The target is a DUF5659 domain-containing protein.

Target sequence: MSRDRLHGDLICTEDGYKTCDLYLAAFFATAGCPIKSTTRDAKKVFFLFENNELIEKLKSDYFLRQAKVDALSYADNIKSLKSLCASIIGSRDSHR

Starting antibody Fv, with heavy (HC) and light (LC) chains each numbered sequentially: VH: EVQLVQSGAEVKKPGASVKVSCKASGYNIANHYMYWVRQAPGQGLEWIGEIHPGLGRTNFNEKFKSRATLTVDTSTSTAYLELSSLRSEDTAVYYCARDLSLTYWGQGTLVTVSS VL: DIQMTQSPSSLSASVGDRVTITCKASQNINYFLAWFQQKPGKAPKGLIRSASTLVSGVPSRFSGSGSGTDFTLTISSLQPEDFATYYCQQYSGTPTTFGQGTKVEIK

The predicted pose of the binder on its target:
């Protein structure tokens, strides 16, 4: 499979938009949609966002390749989310 | 239960400045864009600009960019629009609003600019 | 800037009439369009978002349709409280822009 996983990983629920795509999540955070919460499904970390008009617009821009962000801010958010994911996975993997 | 409550009406002379407040409740003001829109008497709606308090990002309609300042005090959950170098054509009701599609509106603040 | 053109600029109608207002965008705005109602001395009130999604608490006699450049607000059976001015807003591009308004008056 050489195609993007973006559509299969994005779940719209009454509670919000949920994705395990770190780069999409970083884009949402950079564009002004804060992460509401995270959940873990065995092998993946999911990011939950509020379901509103901004997230709908940003989703459209992203998948139509029309998204624009501040490059350094996006890079910083990617780093922050990678660190968060490592922390979530590390806390489960701790043995005591 | 999002509510936006604005400051009272203002009367100003040409060349002065005005600062309109918008107190937000029912949500965390730092996490959402706040939009500012105005309406001159008998006229349609005009976007002034927007601010994301958590990101510190602002965007302005070019018409207002040199005269408008948007700020937010997150400790009091209050957004501010300051408009300087007022002219008579700045007489309008000024609104704060939330969400890209402007779902929630303040009650409006009439600013009258007269000599 | 994306120009939004409403028609008609005003109309006269009776209670019970079906009312249709159109909004045309100068370029493709997908479905990123909202409709508002405004009564004299009051703030605008959201009716429709995303072209066709009814805002919570808005009566079902209001509906929106369209995508791309041509959009319609319909009131299926006009009520006395519906006499107001109606605006469309595009939020696809920056700056967000509004139609010039459509005044719905009692006949």
């Amino acid at each position: 499979m050489s195609r993007d996983r973006l559509h299969g990983d994005l779940i719209c629920t009454e509670d919000g938009y949920k994705t395990c795509d770190l780069y999409l999540a970083a884009f949402f955070a950079t564009a002004g949609c804060p992460i509401k919460s995270t959940t873990r499904d065995a092998k993946k970390v999911f990011f939950l966002f509020e379901n509103n008009e901004l997230i709908e617009k940003l989703k459209s821009d992203y998948f139509l390749r029309q998204a624009k962000v501040d490059a350094l801010s996006y890079a910083d958010n990617i780093k922050s989310l990678k660190s968060l994911c490592a922390s979530i996975i590390g806390s489960r993997d701790s043995h005591r | 239960e999002v509510q936006l409550v604005q400051s009272g009406a203002e009367v100003k002379k040409p060349g002065a400045s005005v600062k309109v407040s918008c107190k937000a409740s029912g949500y965390n003001i730092a996490n959402h864009y706040m939009y500012w829109v105005r309406q001159a008497p008998g006229q349609g709606l005009e976007w002034i600009g927007e601010i994301h308090p958590g990101l510190g990002r602002t965007n302005f309609n070019e018409k207002f960019k040199s005269r408008a300042t948007l700020t937010v005090d997150t400790s009091t959950s209050t957004a501010y629009l300051e408009l300087s170098s007022l002219r008579s054509e700045d007489t309008a009701v000024y609104y704060c609003a939330r969400d890209l599609s402007l779902t929630y509106w303040g009650q409006g603040t009439l600013v009258t600019v007269s000599s | 800037d994306i120009q939004m053109t409403q028609s008609p600029s005003s109309l006269s109608a009776s209670v019970g009439d079906r009312v249709t207002i159109t909004c045309k965008a100068s370029q493709n705005i997908n479905y990123f369009l909202a409709w508002f109602q405004q009564k004299p001395g009051k703030a605008p009130k959201g009716l429709i978002r995303s072209a066709s999604t009814l805002v919570s608490g808005v009566p079902s006699r209001f509906s929106g349709s369209g995508s791309g450049t041509d959009f319609t607000l319909t009131i299926s059976s006009l009520q006395p409280e519906d006499f107001a001015t109606y605006y469309c807003q595009q939020y696809s591009g920056t700056p967000t822009t509004f139609g010039q308004g459509t005044k719905v008056e009692i006949k």

All structures and binding effects here are computed rather than measured, so they may be mistaken.

## Variant 1

What does HC L55Y + HC R57F do in CDR-H2? Predicted binding stays about the same. The tyrosine rests against target G32, which leucine only grazed, while the phenylalanine trades a hydrogen bond to the target T30 backbone for packing on T30 and A31. Elsewhere, LC R49 loses its salt bridge to target E53, so gains and losses may cancel. The starting design remains the template, the best design so far.

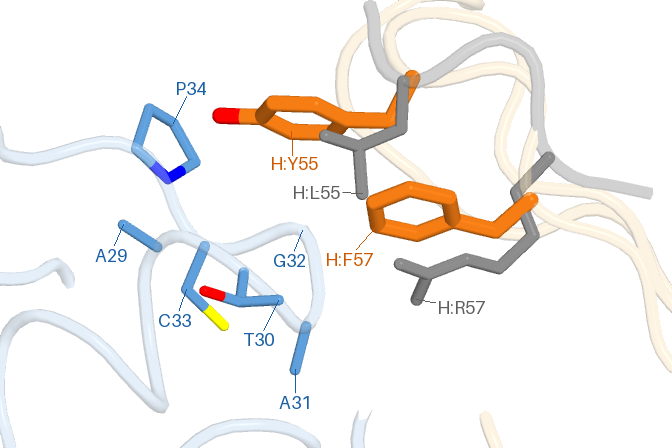
HC L55Y + HC R57F near target A29 to P34, with old side chains gray, new ones orange and target residues blue. In every panel, a dashed line is a polar contact in that particular model; the discussion ignores those that don't recur across predictions.

## Variant 2

How does HC R57Q + LC R49D + LC S50R fare? It is a far poorer predicted binder, with no reliable placement on the target, and is dropped. Framework residue LC R49 was paired with target E53, and an aspartate could repel that glutamate, although the three replacements cannot be separated.

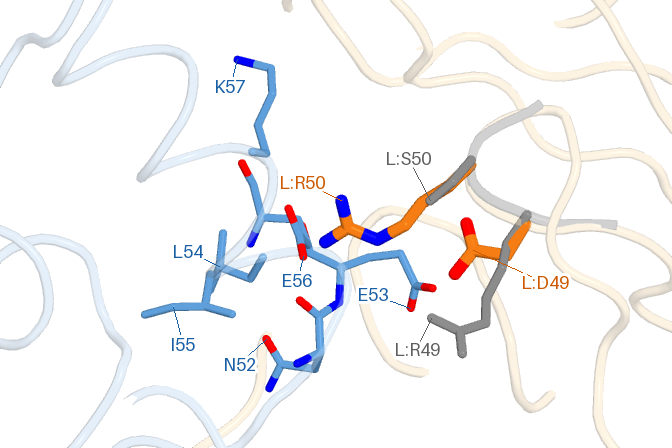
LC R49D + LC S50R laid over the template's pose, near target E53 and E56.

## Variant 3

What about LC S50R alone, in CDR-L2? This is a predicted gain and becomes the template. Serine hardly reached target E53, whereas the long, positive arginine forms a salt bridge with it and lies against both E53 and E56, suiting this acidic stretch of helix. HC R98 also pairs with target E50, while HC S101 loses its hydrogen bond to E53. The previous loss therefore probably involved the other replacements.

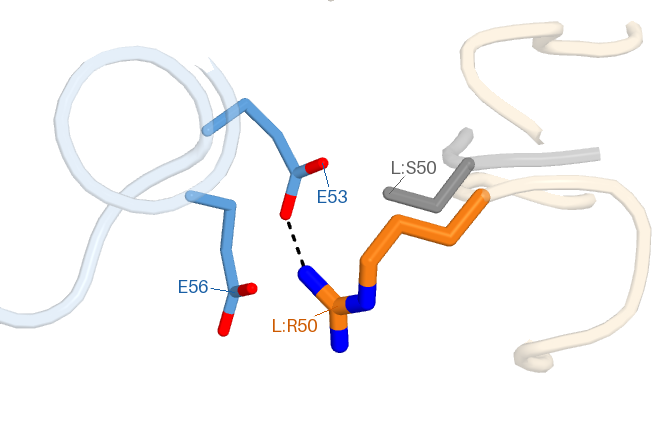
LC S50R beside target E53 and E56.

## Variant 4

How do HC S101N + LC F32W, in CDR-H3 and CDR-L1, affect binding? The pair is computed to be favorable, and both carry forward. Their partners are unchanged: HC 101 sits against target E53, and LC 32 against target E56, K57 and S60. Tryptophan's broader ring may cover the helix more fully, but neither replacement is tested alone.

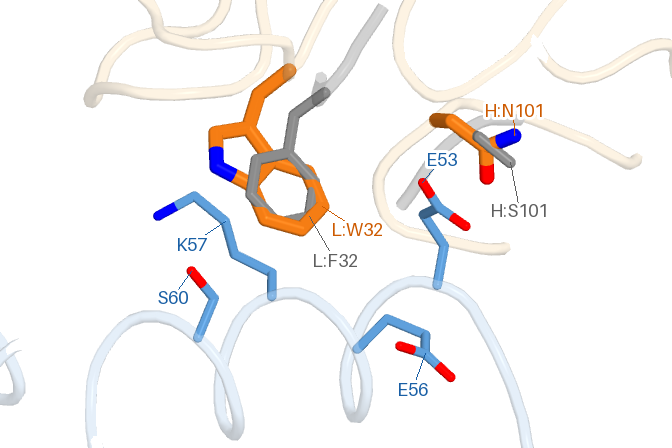
HC S101N + LC F32W with target E53, E56, K57 and S60.

## Variant 5

What follows from HC H32F + HC N101S + LC R50S? A large predicted loss leaves the template in place. In CDR-H1, phenylalanine cannot make histidine's hydrogen bond to target E50 and leans on target N52 instead. The salt bridges from LC R50 and HC R98 also vanish, and new hydrogen bonds from HC S101 to target E53 apparently cannot compensate.

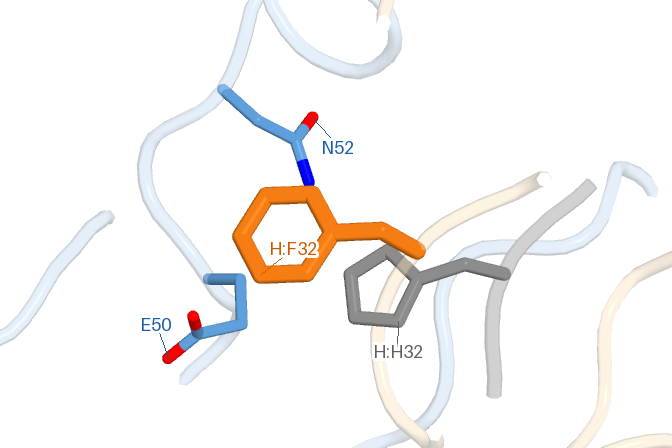
HC H32F near target E50 and N52.

## Variant 6

Does HC R57H make a difference? Computed binding is essentially unchanged, and the template keeps arginine. The shorter histidine only brushes target T30 and gives up the hydrogen bond to its backbone, which suggests that this bond contributes little.

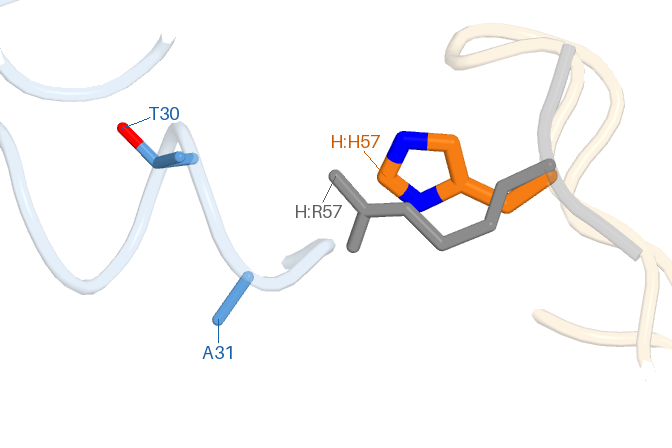
HC R57H beside target T30 and A31.

## Variant 7

Where does HC Y33I + LC Y31L + LC S92Q lead? It is expected to hurt badly and is set aside. Isoleucine still meets target L54, LC 31 has no lasting contact either way, and LC 92 keeps its backbone hydrogen bond to target K57. However, HC H52 lets go of target G32, and HC N31 of target P34. Removing the tyrosine ring may unsettle these neighbors.

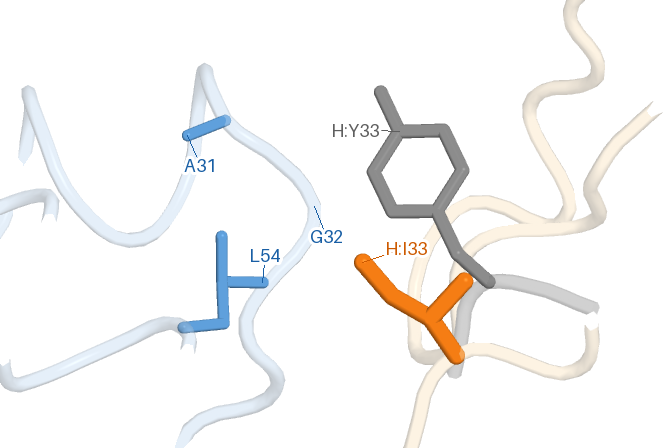
HC Y33I with target A31, G32 and L54.

## Variant 8

What is the effect of LC W32D? It is computed to be strongly unfavorable, yields no dependable pose and is discarded. Tryptophan spread across target E56, K57 and S60. A small aspartate would leave much of that surface uncovered and bring negative charge near E56, probably outweighing any attraction to K57.

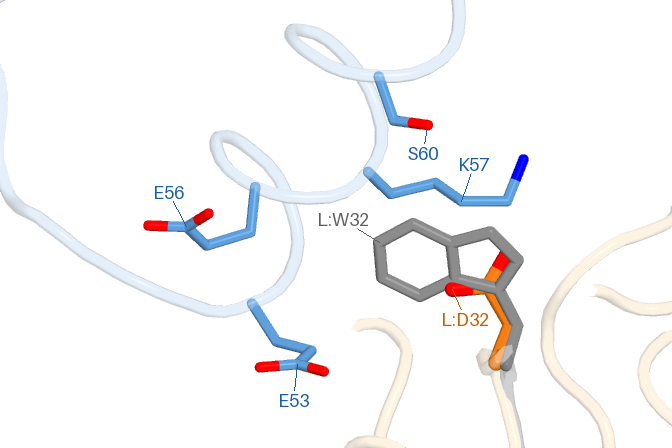
LC W32D laid over the template's pose, facing target E53, E56, K57 and S60.

## Variant 9

How does HC N101R + LC R50Y compare? The predicted loss is large, the binding position is uncertain, and the template stands. Both original residues contacted target E53. Tyrosine cannot form a salt bridge, and the new HC arginine, despite its suitable charge, may be too long for the site.

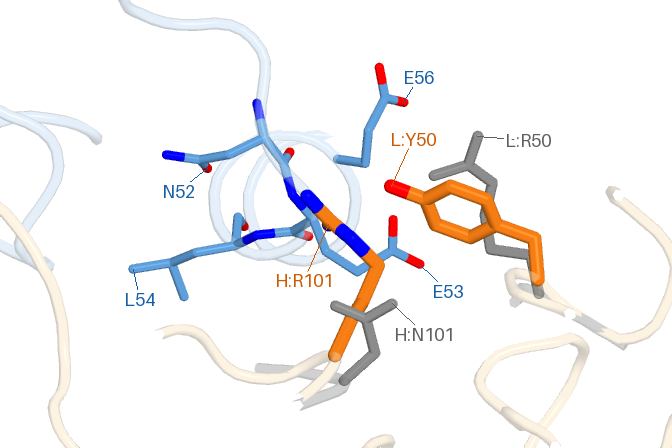
HC N101R + LC R50Y laid over the template's pose, around target N52, E53, L54 and E56.

## Variant 10

What comes of HC L55F + LC Y31L + LC R50M? This is a much poorer predicted binder and is not kept. Phenylalanine extends the packing from target G32 to A29, while LC 31 stays out of steady contact. Methionine still touches target E53 but has no charge to pair with it, and the HC R98 bridge to target E50 goes too. Lost charge pairing is a plausible cause.

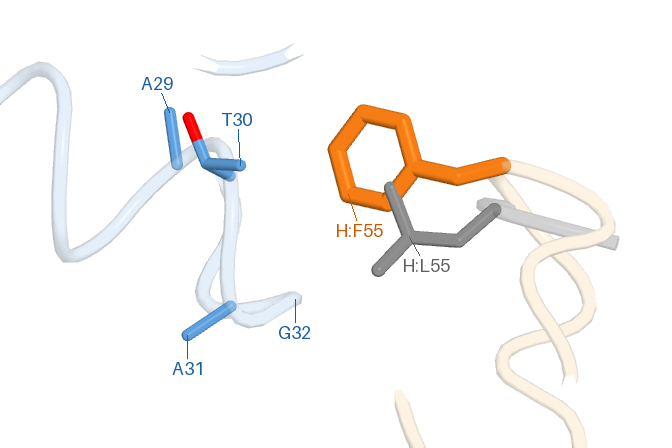
HC L55F beside target A29 to G32.

## Variant 11

How does HC H32V + HC Y33W + HC L100V turn out? The combination is expected to hurt considerably, so the template is retained. HC V32 touches target E50 without histidine's hydrogen bond, and the shorter HC V100, in CDR-H3, no longer reaches target K57. Tryptophan gains a hydrogen bond to the target G32 backbone, but HC H52 loses its own, so one contact may merely displace another.

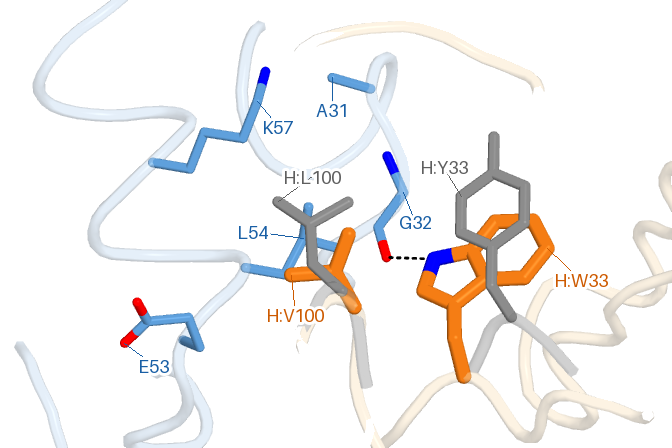
HC Y33W + HC L100V among target A31, G32, E53, L54 and K57.

## Variant 12

What happens with HC L100I + LC R50H + LC S92Q? The outcome is a large predicted loss without a trustworthy pose, and none is kept. Histidine is shorter than arginine and mostly neutral, making it an unlikely salt-bridge partner for target E53. Isoleucine's earlier branching might also disturb leucine's fit against target E53, L54 and K57.

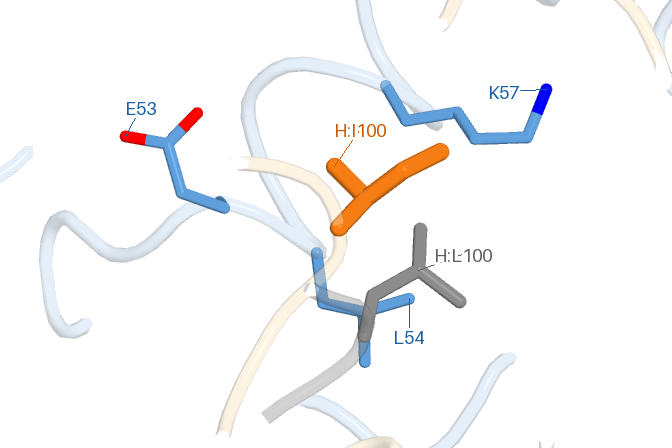
HC L100I near target E53, L54 and K57.

## Variant 13

And HC L55A + LC Y91K + LC S92T? These are computed to be highly unfavorable, leave the pose unresolved and are dropped. In CDR-L3, LC Y91 offered target E53 both a ring to rest on and a hydrogen bond, which a flexible lysine may not reproduce despite its positive charge. Alanine may also fall short of target G32.

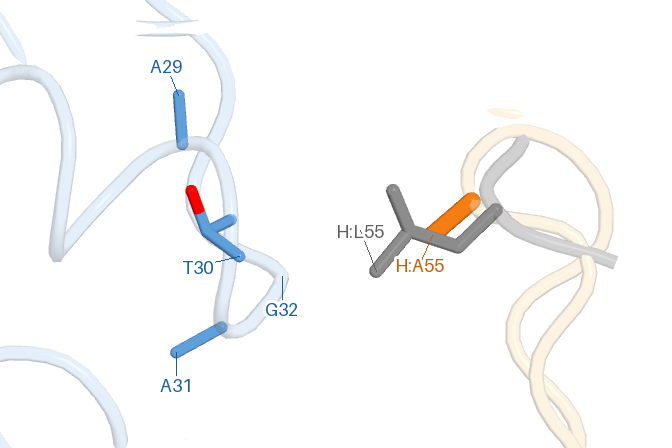
HC L55A laid over the template's pose, near target A29 to G32.

## Variant 14

What does HC D99E + LC S52T + LC V55E bring? It is a better predicted binder, and all three enter the template. In CDR-H3, aspartate scarcely met target N52. Glutamate, one carbon longer, packs against it and hydrogen-bonds to the target E53 backbone, though it also nears the like charge of target E50. Neither CDR-L2 position has steady target contact before or after, so added reach is a tempting explanation, but indirect LC effects remain possible.

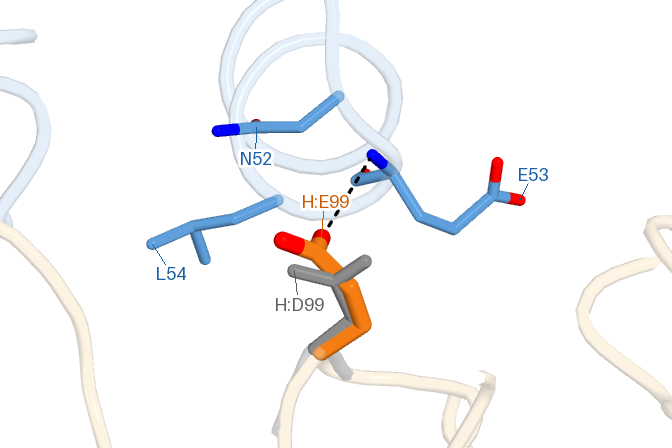
HC D99E with target N52, E53 and L54.

## Variant 15

What if HC E99D + LC W32F + LC R50S restores three starting residues? The reversal is expected to hurt greatly and is not adopted. Aspartate loses the hydrogen bond to the target E53 backbone, and serine offers E53 a hydrogen bond in place of a salt bridge. Phenylalanine touches the same residues as tryptophan, so the contacts reveal little about its share.

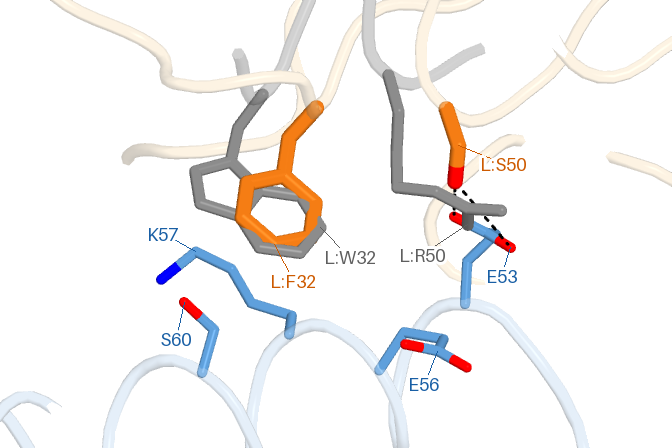
LC W32F + LC R50S facing target E53, E56, K57 and S60.

## Variant 16

How does the aromatic set HC R57Y + LC Y91F + LC S92F perform? It is a far poorer predicted binder with no credible pose, and the template holds. Phenylalanine at LC 91 lacks the hydroxyl for bonding to target E53, and at LC 92 it may crowd target K57. HC 57 accepted a ring in variant 1, making the LC replacements the likelier suspects.

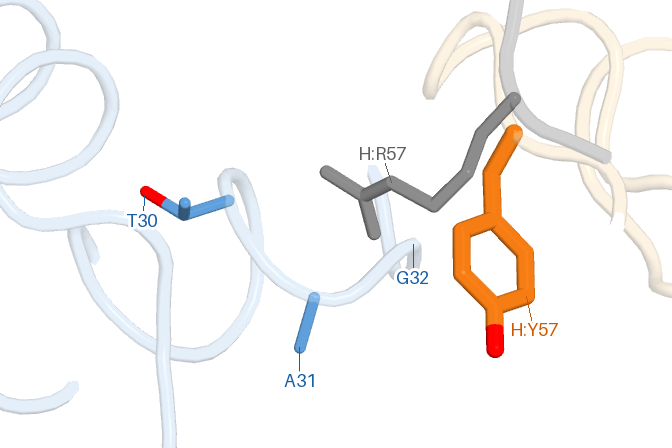
HC R57Y laid over the template's pose, beside target T30, A31 and G32.

## Variant 17

What results from HC Y33W + LC S92P? The pair is computed to be unfavorable and is left behind. Tryptophan only skims target L54, where tyrosine packed. Proline restricts the loop's shape, which may explain why the backbone hydrogen bond from LC 92 to target K57 disappears.

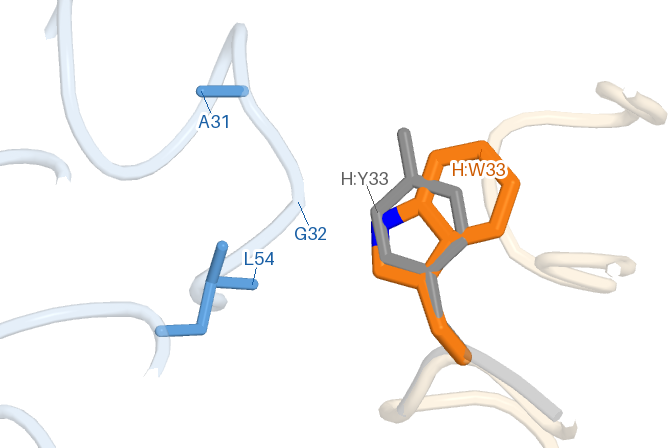
HC Y33W near target A31, G32 and L54.

## Variant 18

What does LC R50Y do by itself? It gives a large predicted loss and no well-defined pose, so arginine stays. Tyrosine removes the positive charge that paired with target E53. Since designs with serine here still find a pose, the rigid ring may also fit poorly.

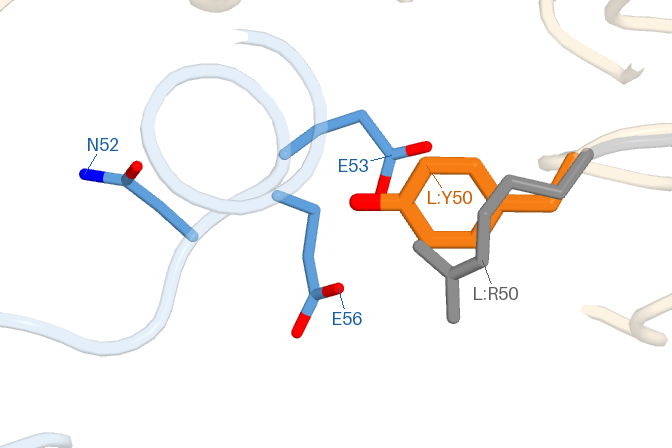
LC R50Y laid over the template's pose, near target N52, E53 and E56.

## The final design

The best design overall is variant 14, a far better predicted binder than the start, with a confidently modelled interface. It carries HC D99E + HC S101N + LC F32W + LC S50R + LC S52T + LC V55E.

Final sequence: VH: EVQLVQSGAEVKKPGASVKVSCKASGYNIANHYMYWVRQAPGQGLEWIGEIHPGLGRTNFNEKFKSRATLTVDTSTSTAYLELSSLRSEDTAVYYCARELNLTYWGQGTLVTVSS VL: DIQMTQSPSSLSASVGDRVTITCKASQNINYWLAWFQQKPGKAPKGLIRRATTLESGVPSRFSGSGSGTDFTLTISSLQPEDFATYYCQQYSGTPTTFGQGTKVEIK

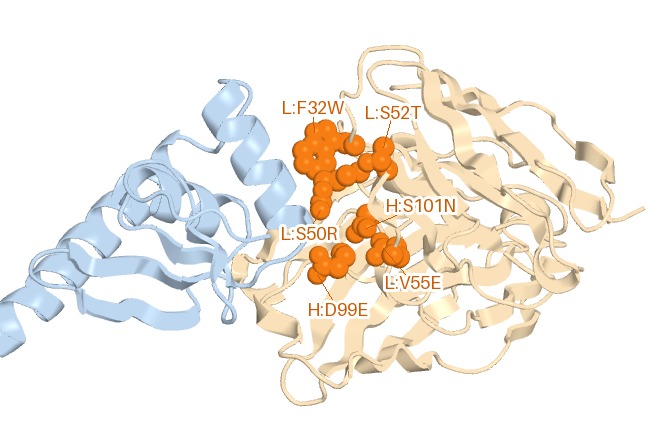
The final complex, with the target pale blue, the binder pale orange and side chains that differ from the start as orange spheres.

The predictions favor surrounding target E53 with positive and polar partners: arginines at LC 49 and LC 50, tyrosine at LC 91 and asparagine at HC 101. Arginine at LC 50 has the clearest support. Nearby, HC H32 and HC R98 engage target E50, and HC E99 reaches target N52 and the E53 backbone.

They also favor a broad aromatic ring at LC 32 over target E56, K57 and S60, with HC Y33 and HC L100 against target L54. Around target T30 to G32, HC H52 bonds to the backbone, while HC 57 appears tolerant. The models argue against neutral residues at LC 50 and aspartate at LC 32. Less certainly, because these changes came in combinations, they discourage an acid at LC 49 and replacing HC H32, HC Y33, HC L100, LC Y91 or LC S92.